The target is a Crp/Fnr family transcriptional regulator: MEKATCFPSHEMNNTHVFSEQSLKILDSVMSVTSYKKGANIFWEGDSADKLFFIVQGHVKLFKSAYDGRDLVLHYFMDGDLFGSISSLGSAEHAFTATAVSDCSIGVIAEKDLEPLLISNSSLSFEFMKWNGMMGQFTQIKLRDLIFYGKTGALASTLLRMIHGFSRTEPDGIHFTISLTNTDLAQLIGSTRETVNRMLQAWKKDGAIDYYHGSIVIKDLDYIKAICHCEDKCPLPICRL

The starting binder is a nanobody, numbered sequentially like the target: EVQLVESGGGLVQAGGSLRLSCVASGITIERKAMAWYRQPPGNERDWVATIYTVLKSYADSVKGRFTVSRDNAKNTLYLQMNSLEPEDTATYYCWDNRRDIWGQGTLVTVSS

This is the structural model for those sequences.
Amino acid sequence: MEKATCFPSHEMNNTHVFSEQSLKILDSVMSVTSYKKGANIFWEGDSADKLFFIVQGHVKLFKSAYDGRDLVLHYFMDGDLFGSISSLGSAEHAFTATAVSDCSIGVIAEKDLEPLLISNSSLSFEFMKWNGMMGQFTQIKLRDLIFYGKTGALASTLLRMIHGFSRTEPDGIHFTISLTNTDLAQLIGSTRETVNRMLQAWKKDGAIDYYHGSIVIKDLDYIKAICHCEDKCPLPICRL
Amino acid sequence: EVQLVESGGGLVQAGGSLRLSCVASGITIERKAMAWYRQPPGNERDWVATIYTVLKSYADSVKGRFTVSRDNAKNTLYLQMNSLEPEDTATYYCWDNRRDIWGQGTLVTVSS
């Protein structure tokens, strides 16, 4: 069997840095828990003493501003690891994590993980890579939100969705995830009305269209130009 | 083009066992979350099991009876179903979440 990736090597989950042997080690200390859509996995301010592996489902990591706007920092999917423990970072969660769909999540307590990190240098090194990659995600998100305005932030968000949640059809690039204008607004720290206005302008310019209510990208270069994308991001961090 | 093809369904008496297979082409299932769903007659599709690498998760209704597995060399997902009950009667599908691709399904009928 050839090395079969029938698509570019879009390894979109943040656990690609872990070997299969390391994932087996993590599985040995993992307890699988179900979360219903809308349930919080942890709140901002909670003790950061667990890591969470998404076996199935989607999770958003967000913070509400006192003016009522939400910012979604990360959107996690099956195969992603999230959370924090004092051995890898902060003692308290800075954001709230919420199930966006019904989820099956493997929970790893710090007390069970820390001995494995101490005794297994390969695992520890992979966690260093994971933590560094998560830092790079945050830096790129910050750049996108700051440099090119809300229009640029929306464009970069759509591009990152392409890498994780799309298929190309004769009529354009379709998304396999359904995000509302409210969802998109939260990803860029804006309002639903602002996102709607920007999308309507892009539709008028022929850059996007709609198919059964979902966005279809018609002119990818148009979108790239808005956020000044030169395809320079490493694939693992060019995601939601 | 990505295709998922299920097989192994059939008629079995309660208490029996079946093993379902899902052969993938056009994608590699290694390091992807792959799932089994089932659709009982006249009902919506229900999640059954998910596998990502070595990590497995099951619906409460099938825990202890069903086992999901895969063979990366054959690019094939499996569902081993033991201690089958009439309530397990359904069309079983495999699914690729990222591309939202379903197989054609394989019918399992469990008689009392």

At the site, the nanobody's CDR1 meets a target loop around Thr15. CDR2 lies against helical Leu23 and strand residues Phe53 and Val55, while CDR3 reaches target Met77, Asp78 and Thr176. Every structure and outcome we discuss comes from computation, with nothing measured at the bench.

In terms of predicted binding, our first mutant, Ser57Tyr/Arg98Asp/Asp100Tyr, is a large improvement over the start. In CDR2, Ser57 gives up a hydrogen bond to target Ser104, but the tyrosine bonds to Asp27 and covers Val32, Phe53 and Val55. In CDR3, Asp100 touched only target Thr176, whereas Tyr100 also lies against Met77, Phe165 and Ile177 and hydrogen-bonds to His58. Asp98 meets target Met12, and the binder repositions. Burying rings against nonpolar surface plausibly helps, though no mutation is isolated. All three carry forward.

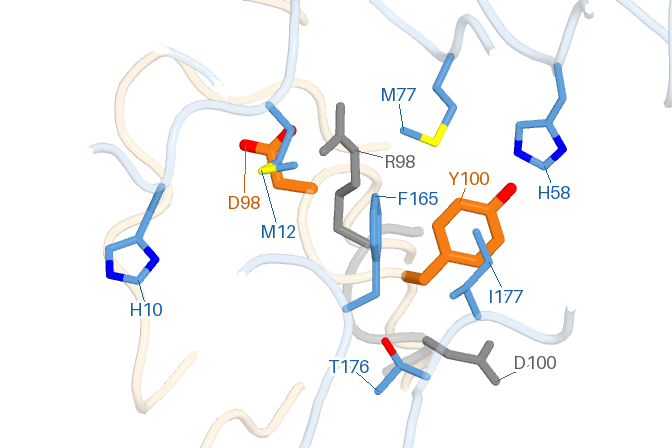
Arg98Asp and Asp100Tyr near target Met12, His58 and Phe165, with old side chains gray, new ones orange and target residues blue. The close-ups each come from a single predicted structure, whose polar contacts are dashed; the discussion ignores those that don't recur across predictions.

Introducing Ala33Gly/Thr50Ser/Tyr52Met is predicted to lower binding sharply. The binder's Ala33 and Thr50 only grazed the target, but Tyr52, in CDR2, hydrogen-bonded to target Asn13 and Thr15. Methionine keeps only nonpolar contact, with Phe53 and Val55, and the binder shifts. Losing the tyrosine is the likeliest cause.

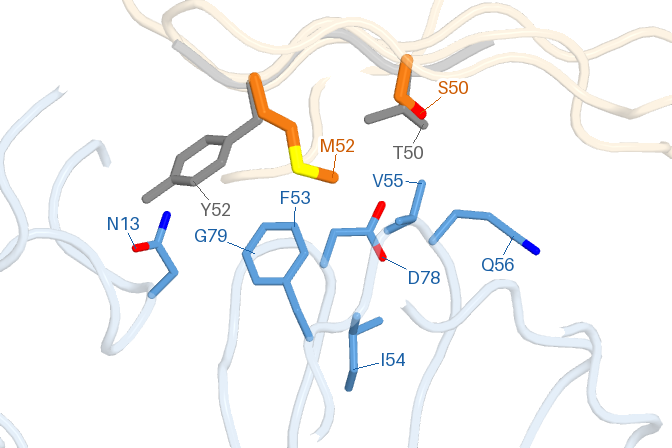
Tyr52Met and Thr50Ser near target Asn13, Phe53 and Val55.

The modelled effect of Tyr52His/Leu55Phe/Tyr100His, judged against the best design so far, is a steep reduction in binding. Two well-connected tyrosines become smaller, more polar rings, and binder Leu55, beside target Lys24 and Asp27, grows bulkier. The mutant cannot be placed reliably, so we have no new contacts to read.

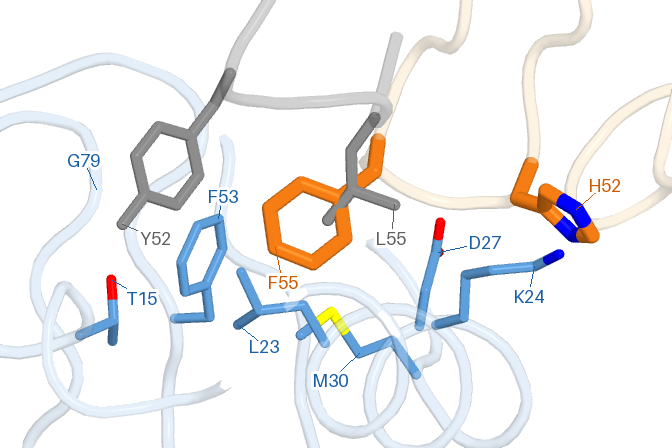
Leu55Phe and Tyr52His near target Thr15, Asp27 and Phe53.

The computed binding call for Lys32Glu/Tyr57Asn/Tyr100Pro is a heavy loss. Binder Lys32 merely brushed target His10, but the other mutations remove both recently acquired rings, and proline also constrains the CDR3 backbone. Either removal could be costly, although the arrangement is again too uncertain to interpret.

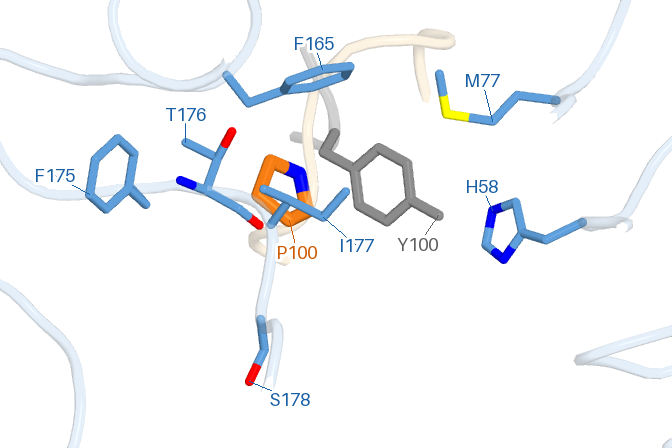
Tyr100Pro, laid onto the earlier design's pose, near target His58, Met77 and Phe165.

Judged against the best design so far, Val54His/Arg99Ser/Tyr100Leu confers much weaker predicted binding. Binder Val54 rested against target Glu20 and Lys24, and residue 99 bonded to Thr176 through backbone. No dependable complex emerges. Leucine is nonpolar but lacks tyrosine's broad, flat face, which may matter at position 100.

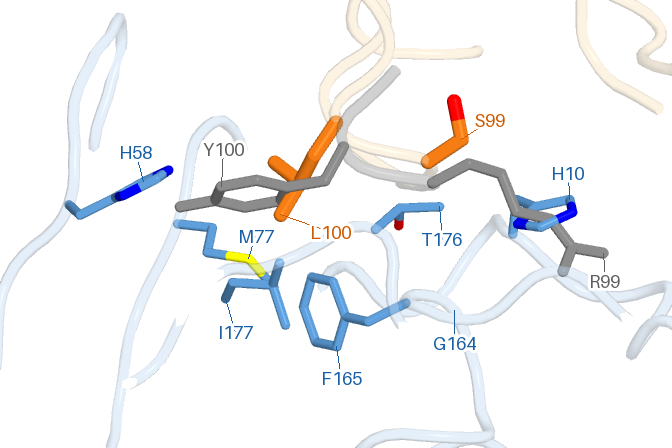
Tyr100Leu and Arg99Ser near target Met77, Phe165 and Thr176.

The expected effect of Thr53Ser/Tyr100Phe on binding is positive. Phe100 loses the hydrogen bond to target His58 yet keeps all the ring's neighbours, suggesting that the hydroxyl is dispensable. Binder Ser53 touches target Leu23 more lightly than threonine did, while binder Thr50 gains a bond to the target's Val55 backbone. The contacts don't clearly explain the gain. We keep both mutations.

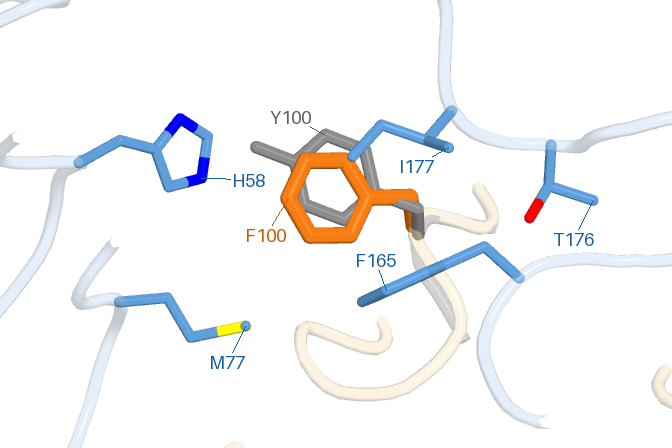
Tyr100Phe among target His58, Met77, Phe165, Thr176 and Ile177.

In terms of predicted binding, Arg31Gly/Asn97Arg/Phe100Asn is a long step backward. Gly31 drops faint CDR1 contacts, and Arg97 simply preserves asparagine's hold on target Asp78. Asn100, however, leaves the patch around Met77 and Phe165 to bond with target Ser166 as the binder moves. Those polar bonds appear to be poor compensation for the ring.

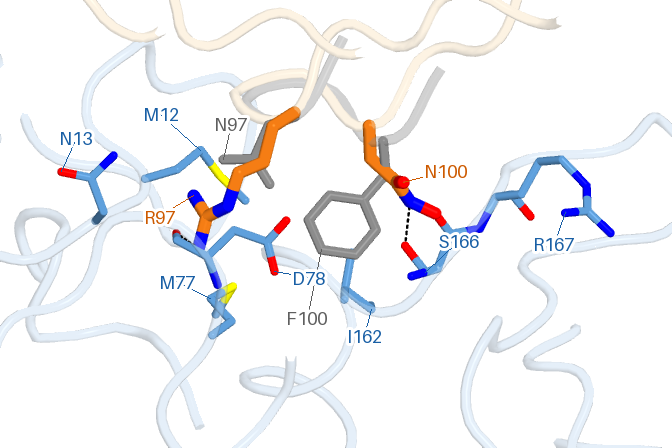
Phe100Asn and Asn97Arg near target Met77, Asp78 and Ser166, with the old binder laid onto the new pose.

Introducing Lys32Arg/Asn97Arg is predicted to raise binding. With Phe100 in place, Arg97 retains the bond to the target's Asp78 backbone, extends along Met12, Asn13 and Met77, and forms a salt bridge with Asp80, despite the positive Arg239 nearby. Binder Arg32 remains peripheral. The longer reach at 97 is an appealing explanation, though untested alone, and this pair joins the best design so far.

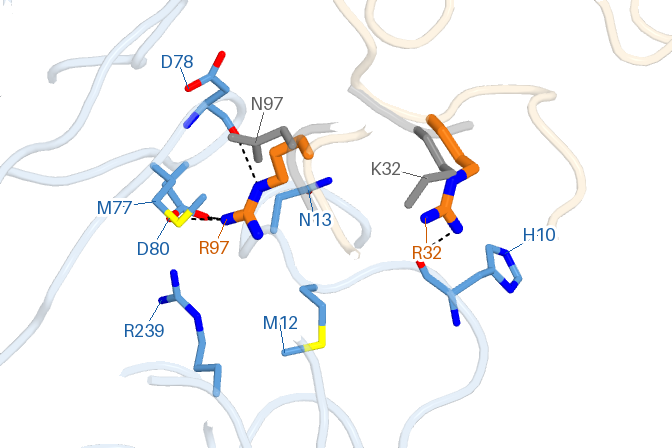
Asn97Arg and Lys32Arg near target His10, Asp78, Asp80 and Arg239.

The computed effect of Arg31His/Tyr52Phe/Ile101Asn is a reduction in binding. Phe52 still sits against target Leu23 and Phe53 but cannot hydrogen-bond to Asn13 or Thr15, so this hydroxyl may be useful. Binder residue 101 also loses its contact with target Thr176, while residue 31 stays marginal.

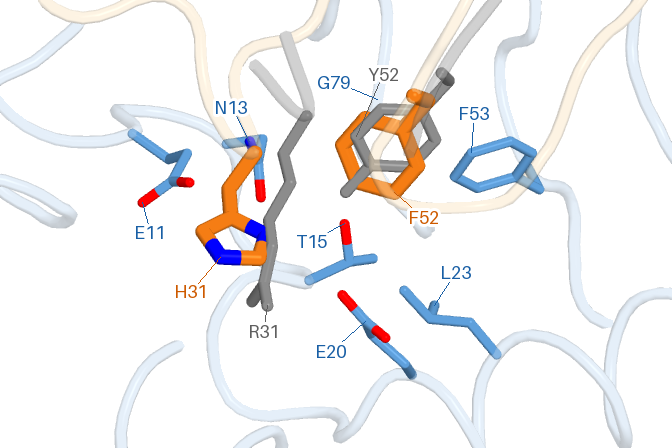
Tyr52Phe and Arg31His near target Glu11, Asn13, Thr15 and Phe53.

The predicted binding call for Arg97Asn/Asp98Leu is essentially no change. Asn97 forfeits the salt bridge but holds target Asp78, and Leu98 touches Met12 without aspartate's bond to its backbone. New contacts from binder Ala33 and Tyr37 may compensate. Arginine at 97 therefore seems replaceable in this setting, but the best design so far stands.

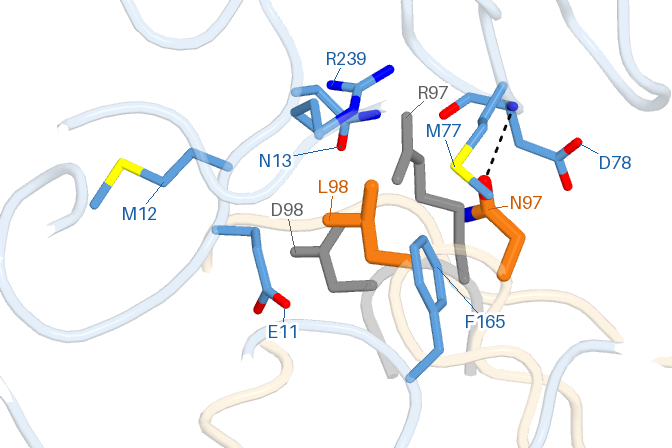
Arg97Asn and Asp98Leu near target Met12, Asp78 and Arg239.

Judged against the best design so far, Glu30Tyr/Ser53Lys confers greatly diminished binding in the prediction. Binder Glu30 skimmed target Glu11, and Tyr30 finds no lasting partner. Lys53 leans on target Leu23 more than serine did, while binder Tyr52 loses that contact. Crowding is possible, but these modest changes don't explain so large a drop.

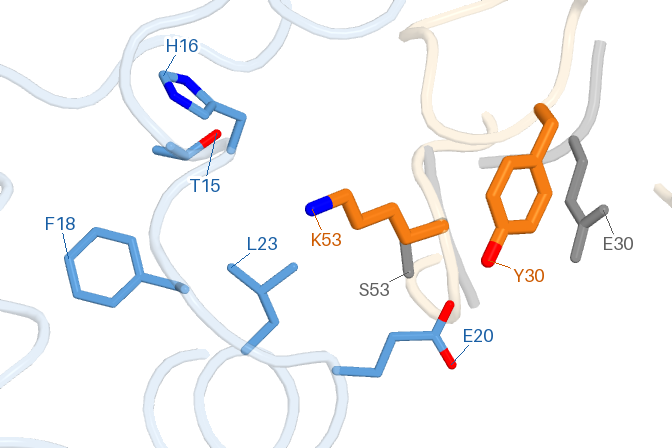
Ser53Lys and Glu30Tyr near target Thr15, Glu20 and Leu23.

The modelled effect of Asp98Ser/Arg99Leu/Phe100Asn on binding is negative. Ser98 keeps the bond to the target's Met12 backbone and adds one to Glu11. But Leu99 trades arginine's bonds to the Gly164 and Ser166 backbone for contact with target Pro8, and Asn100 retains only Thr176. Both losses could contribute.

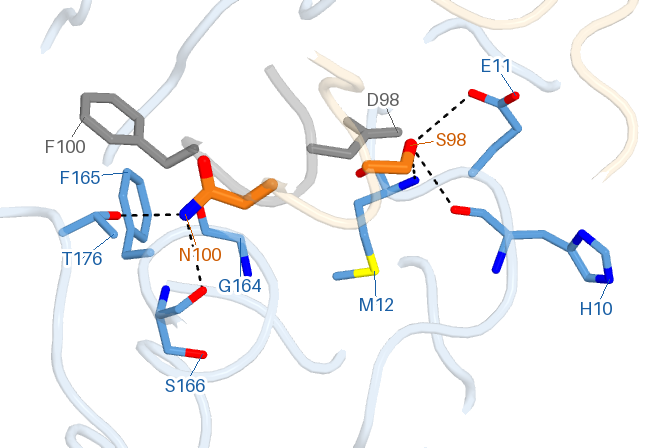
Asp98Ser and Phe100Asn near target Glu11, Met12, Phe165 and Thr176.

In terms of expected binding, Arg31Trp/Arg97Trp is a major step backward. Trp31 settles against target His10. Trp97 stays with target Asp78 but turns toward Val55, abandoning Met77 and Asp80, and binder Tyr52 loses its bond to Asn13. Since asparagine managed without the salt bridge, tryptophan's bulk may be the greater problem.

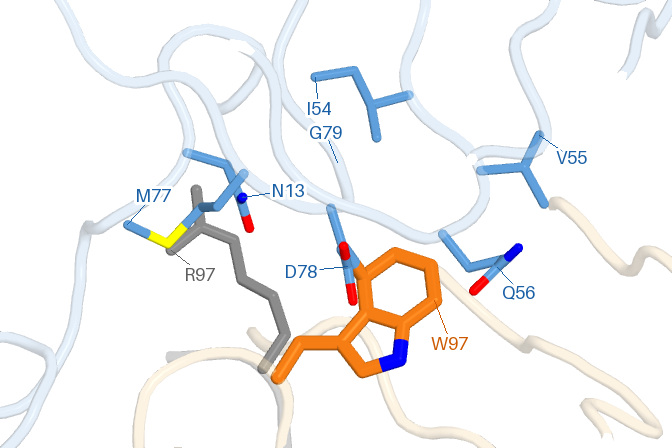
Arg97Trp near target Val55, Met77 and Asp78.

Introducing Thr50Leu/Tyr57Trp/Arg97Lys should, by the prediction, lower binding severely. Binder position 50, at the edge of target Val55 and Gln56, grows larger. Position 57 loses the hydroxyl that bonded to target Asp27, and position 97 keeps its charge but loses arginine's forked tip. With no trustworthy placement, we cannot separate these effects.

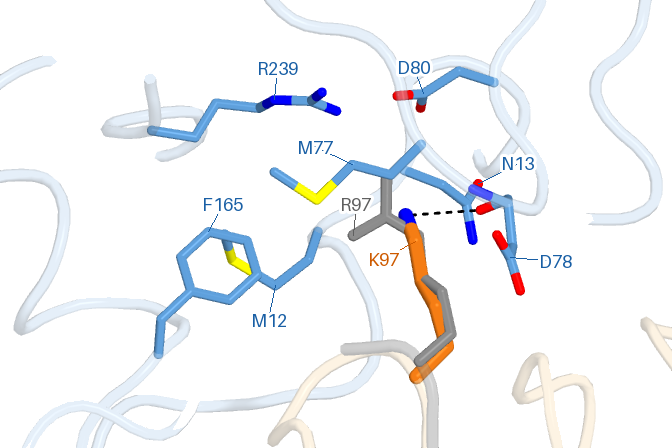
Arg97Lys near target Asp78, Asp80 and Arg239.

The predicted effect of Glu30Gly/Ala33Leu/Phe100Tyr, judged against the best design so far, is an improvement in binding. Leu33 reaches target Asp78, where alanine had no steady contact, and Tyr100 restores the bond to His58. Gly30 touches nothing, but binder Thr28 and Arg32 now engage target Ser9, perhaps because glycine lets CDR1 relax. Swaps in both directions at 100 have accompanied gains, so we cannot credit the hydroxyl. All three mutations stay.

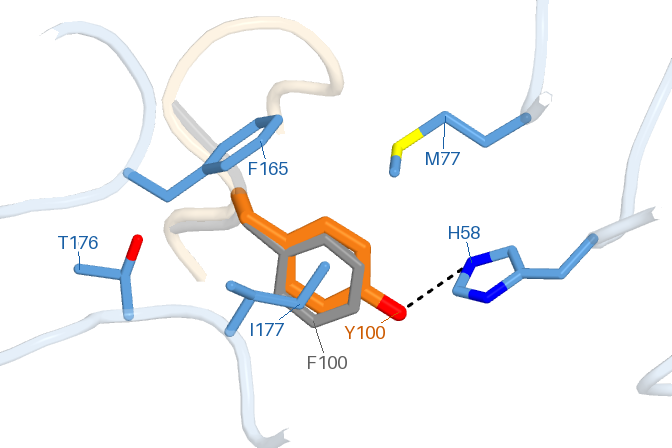
Phe100Tyr among target His58, Met77, Phe165, Thr176 and Ile177.

The computed binding call for Tyr52Trp/Asp98Arg is a large loss. Trp52 still touches target Leu23 and Phe53 but lacks tyrosine's bonds to Asn13 and Thr15. Arg98 bonds to the target's His10 backbone instead of Met12's, and CDR1 loses links to target Ser9, Glu11 and Phe18. Both larger side chains may disturb the fit along this loop.

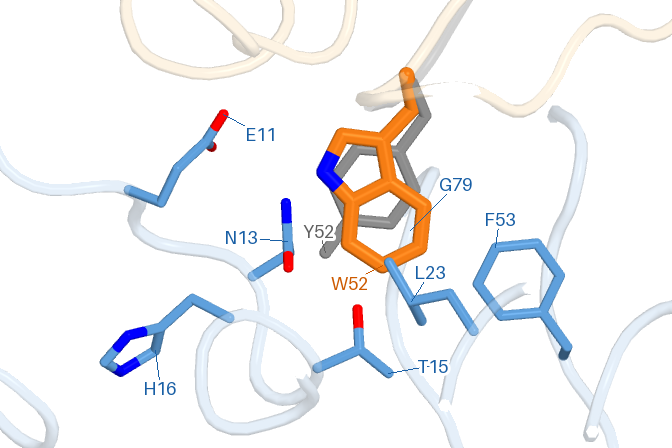
Tyr52Trp near target Asn13, Thr15, Leu23 and Phe53.

Judged against the best design so far, Tyr57Phe/Arg97Thr/Asp98Lys confers weaker predicted binding. Phe57 gains nonpolar neighbours but loses the bond to target Asp27. Thr97 keeps only target Asp78, and Lys98 puts a positive charge near the target's Arg239. CDR1 also loses its bonds to target Ser9. Any of these could contribute.

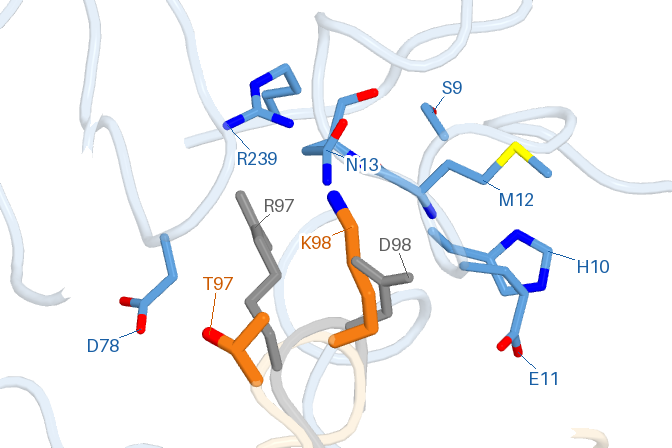
Asp98Lys and Arg97Thr near target Met12, Asp78 and Arg239.

The best design overall is thus the one completed by Glu30Gly/Ala33Leu/Phe100Tyr. It has a confidently modelled interface and is predicted to bind far better than the start.

Its sequence is: EVQLVESGGGLVQAGGSLRLSCVASGITIGRRLMAWYRQPPGNERDWVATIYSVLKYYADSVKGRFTVSRDNAKNTLYLQMNSLEPEDTATYYCWDRDRYIWGQGTLVTVSS

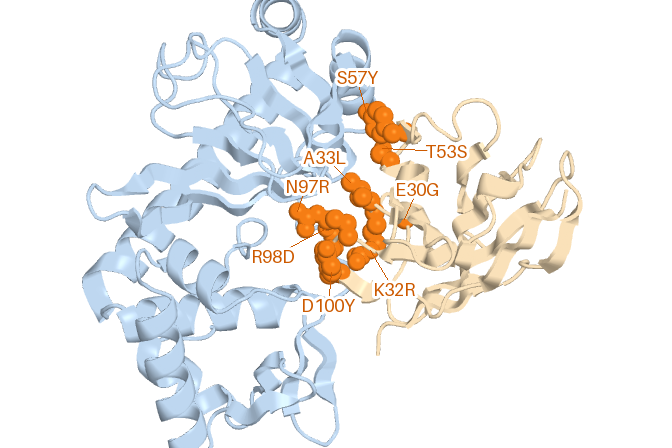
The final complex, with the target pale blue, the binder pale orange and side chains that differ from the start as orange spheres.

So what does this target want? Remembering that the mutations always came in groups, the predictions favor aromatic rings at three binder positions. Position 100 takes tyrosine or phenylalanine against target Met77, Phe165 and Ile177. Position 52 prefers tyrosine, pairing ring contact at target Leu23 and Phe53 with hydrogen bonds to Asn13 and Thr15. Position 57 also prefers tyrosine, covering target Val55 while bonding to Asp27.

Around these, the predictions favor arginine or asparagine at binder position 97 to hold target Asp78, aspartate or possibly leucine at 98 beside Met12, and arginine at 99 to reach the target's backbone. Gly30 and Leu33 accompany a better-engaged CDR1. They argue against replacing Tyr52 or Tyr57, smaller side chains at 100, tryptophan at 97, a positive charge at 98, and a long side chain at 53.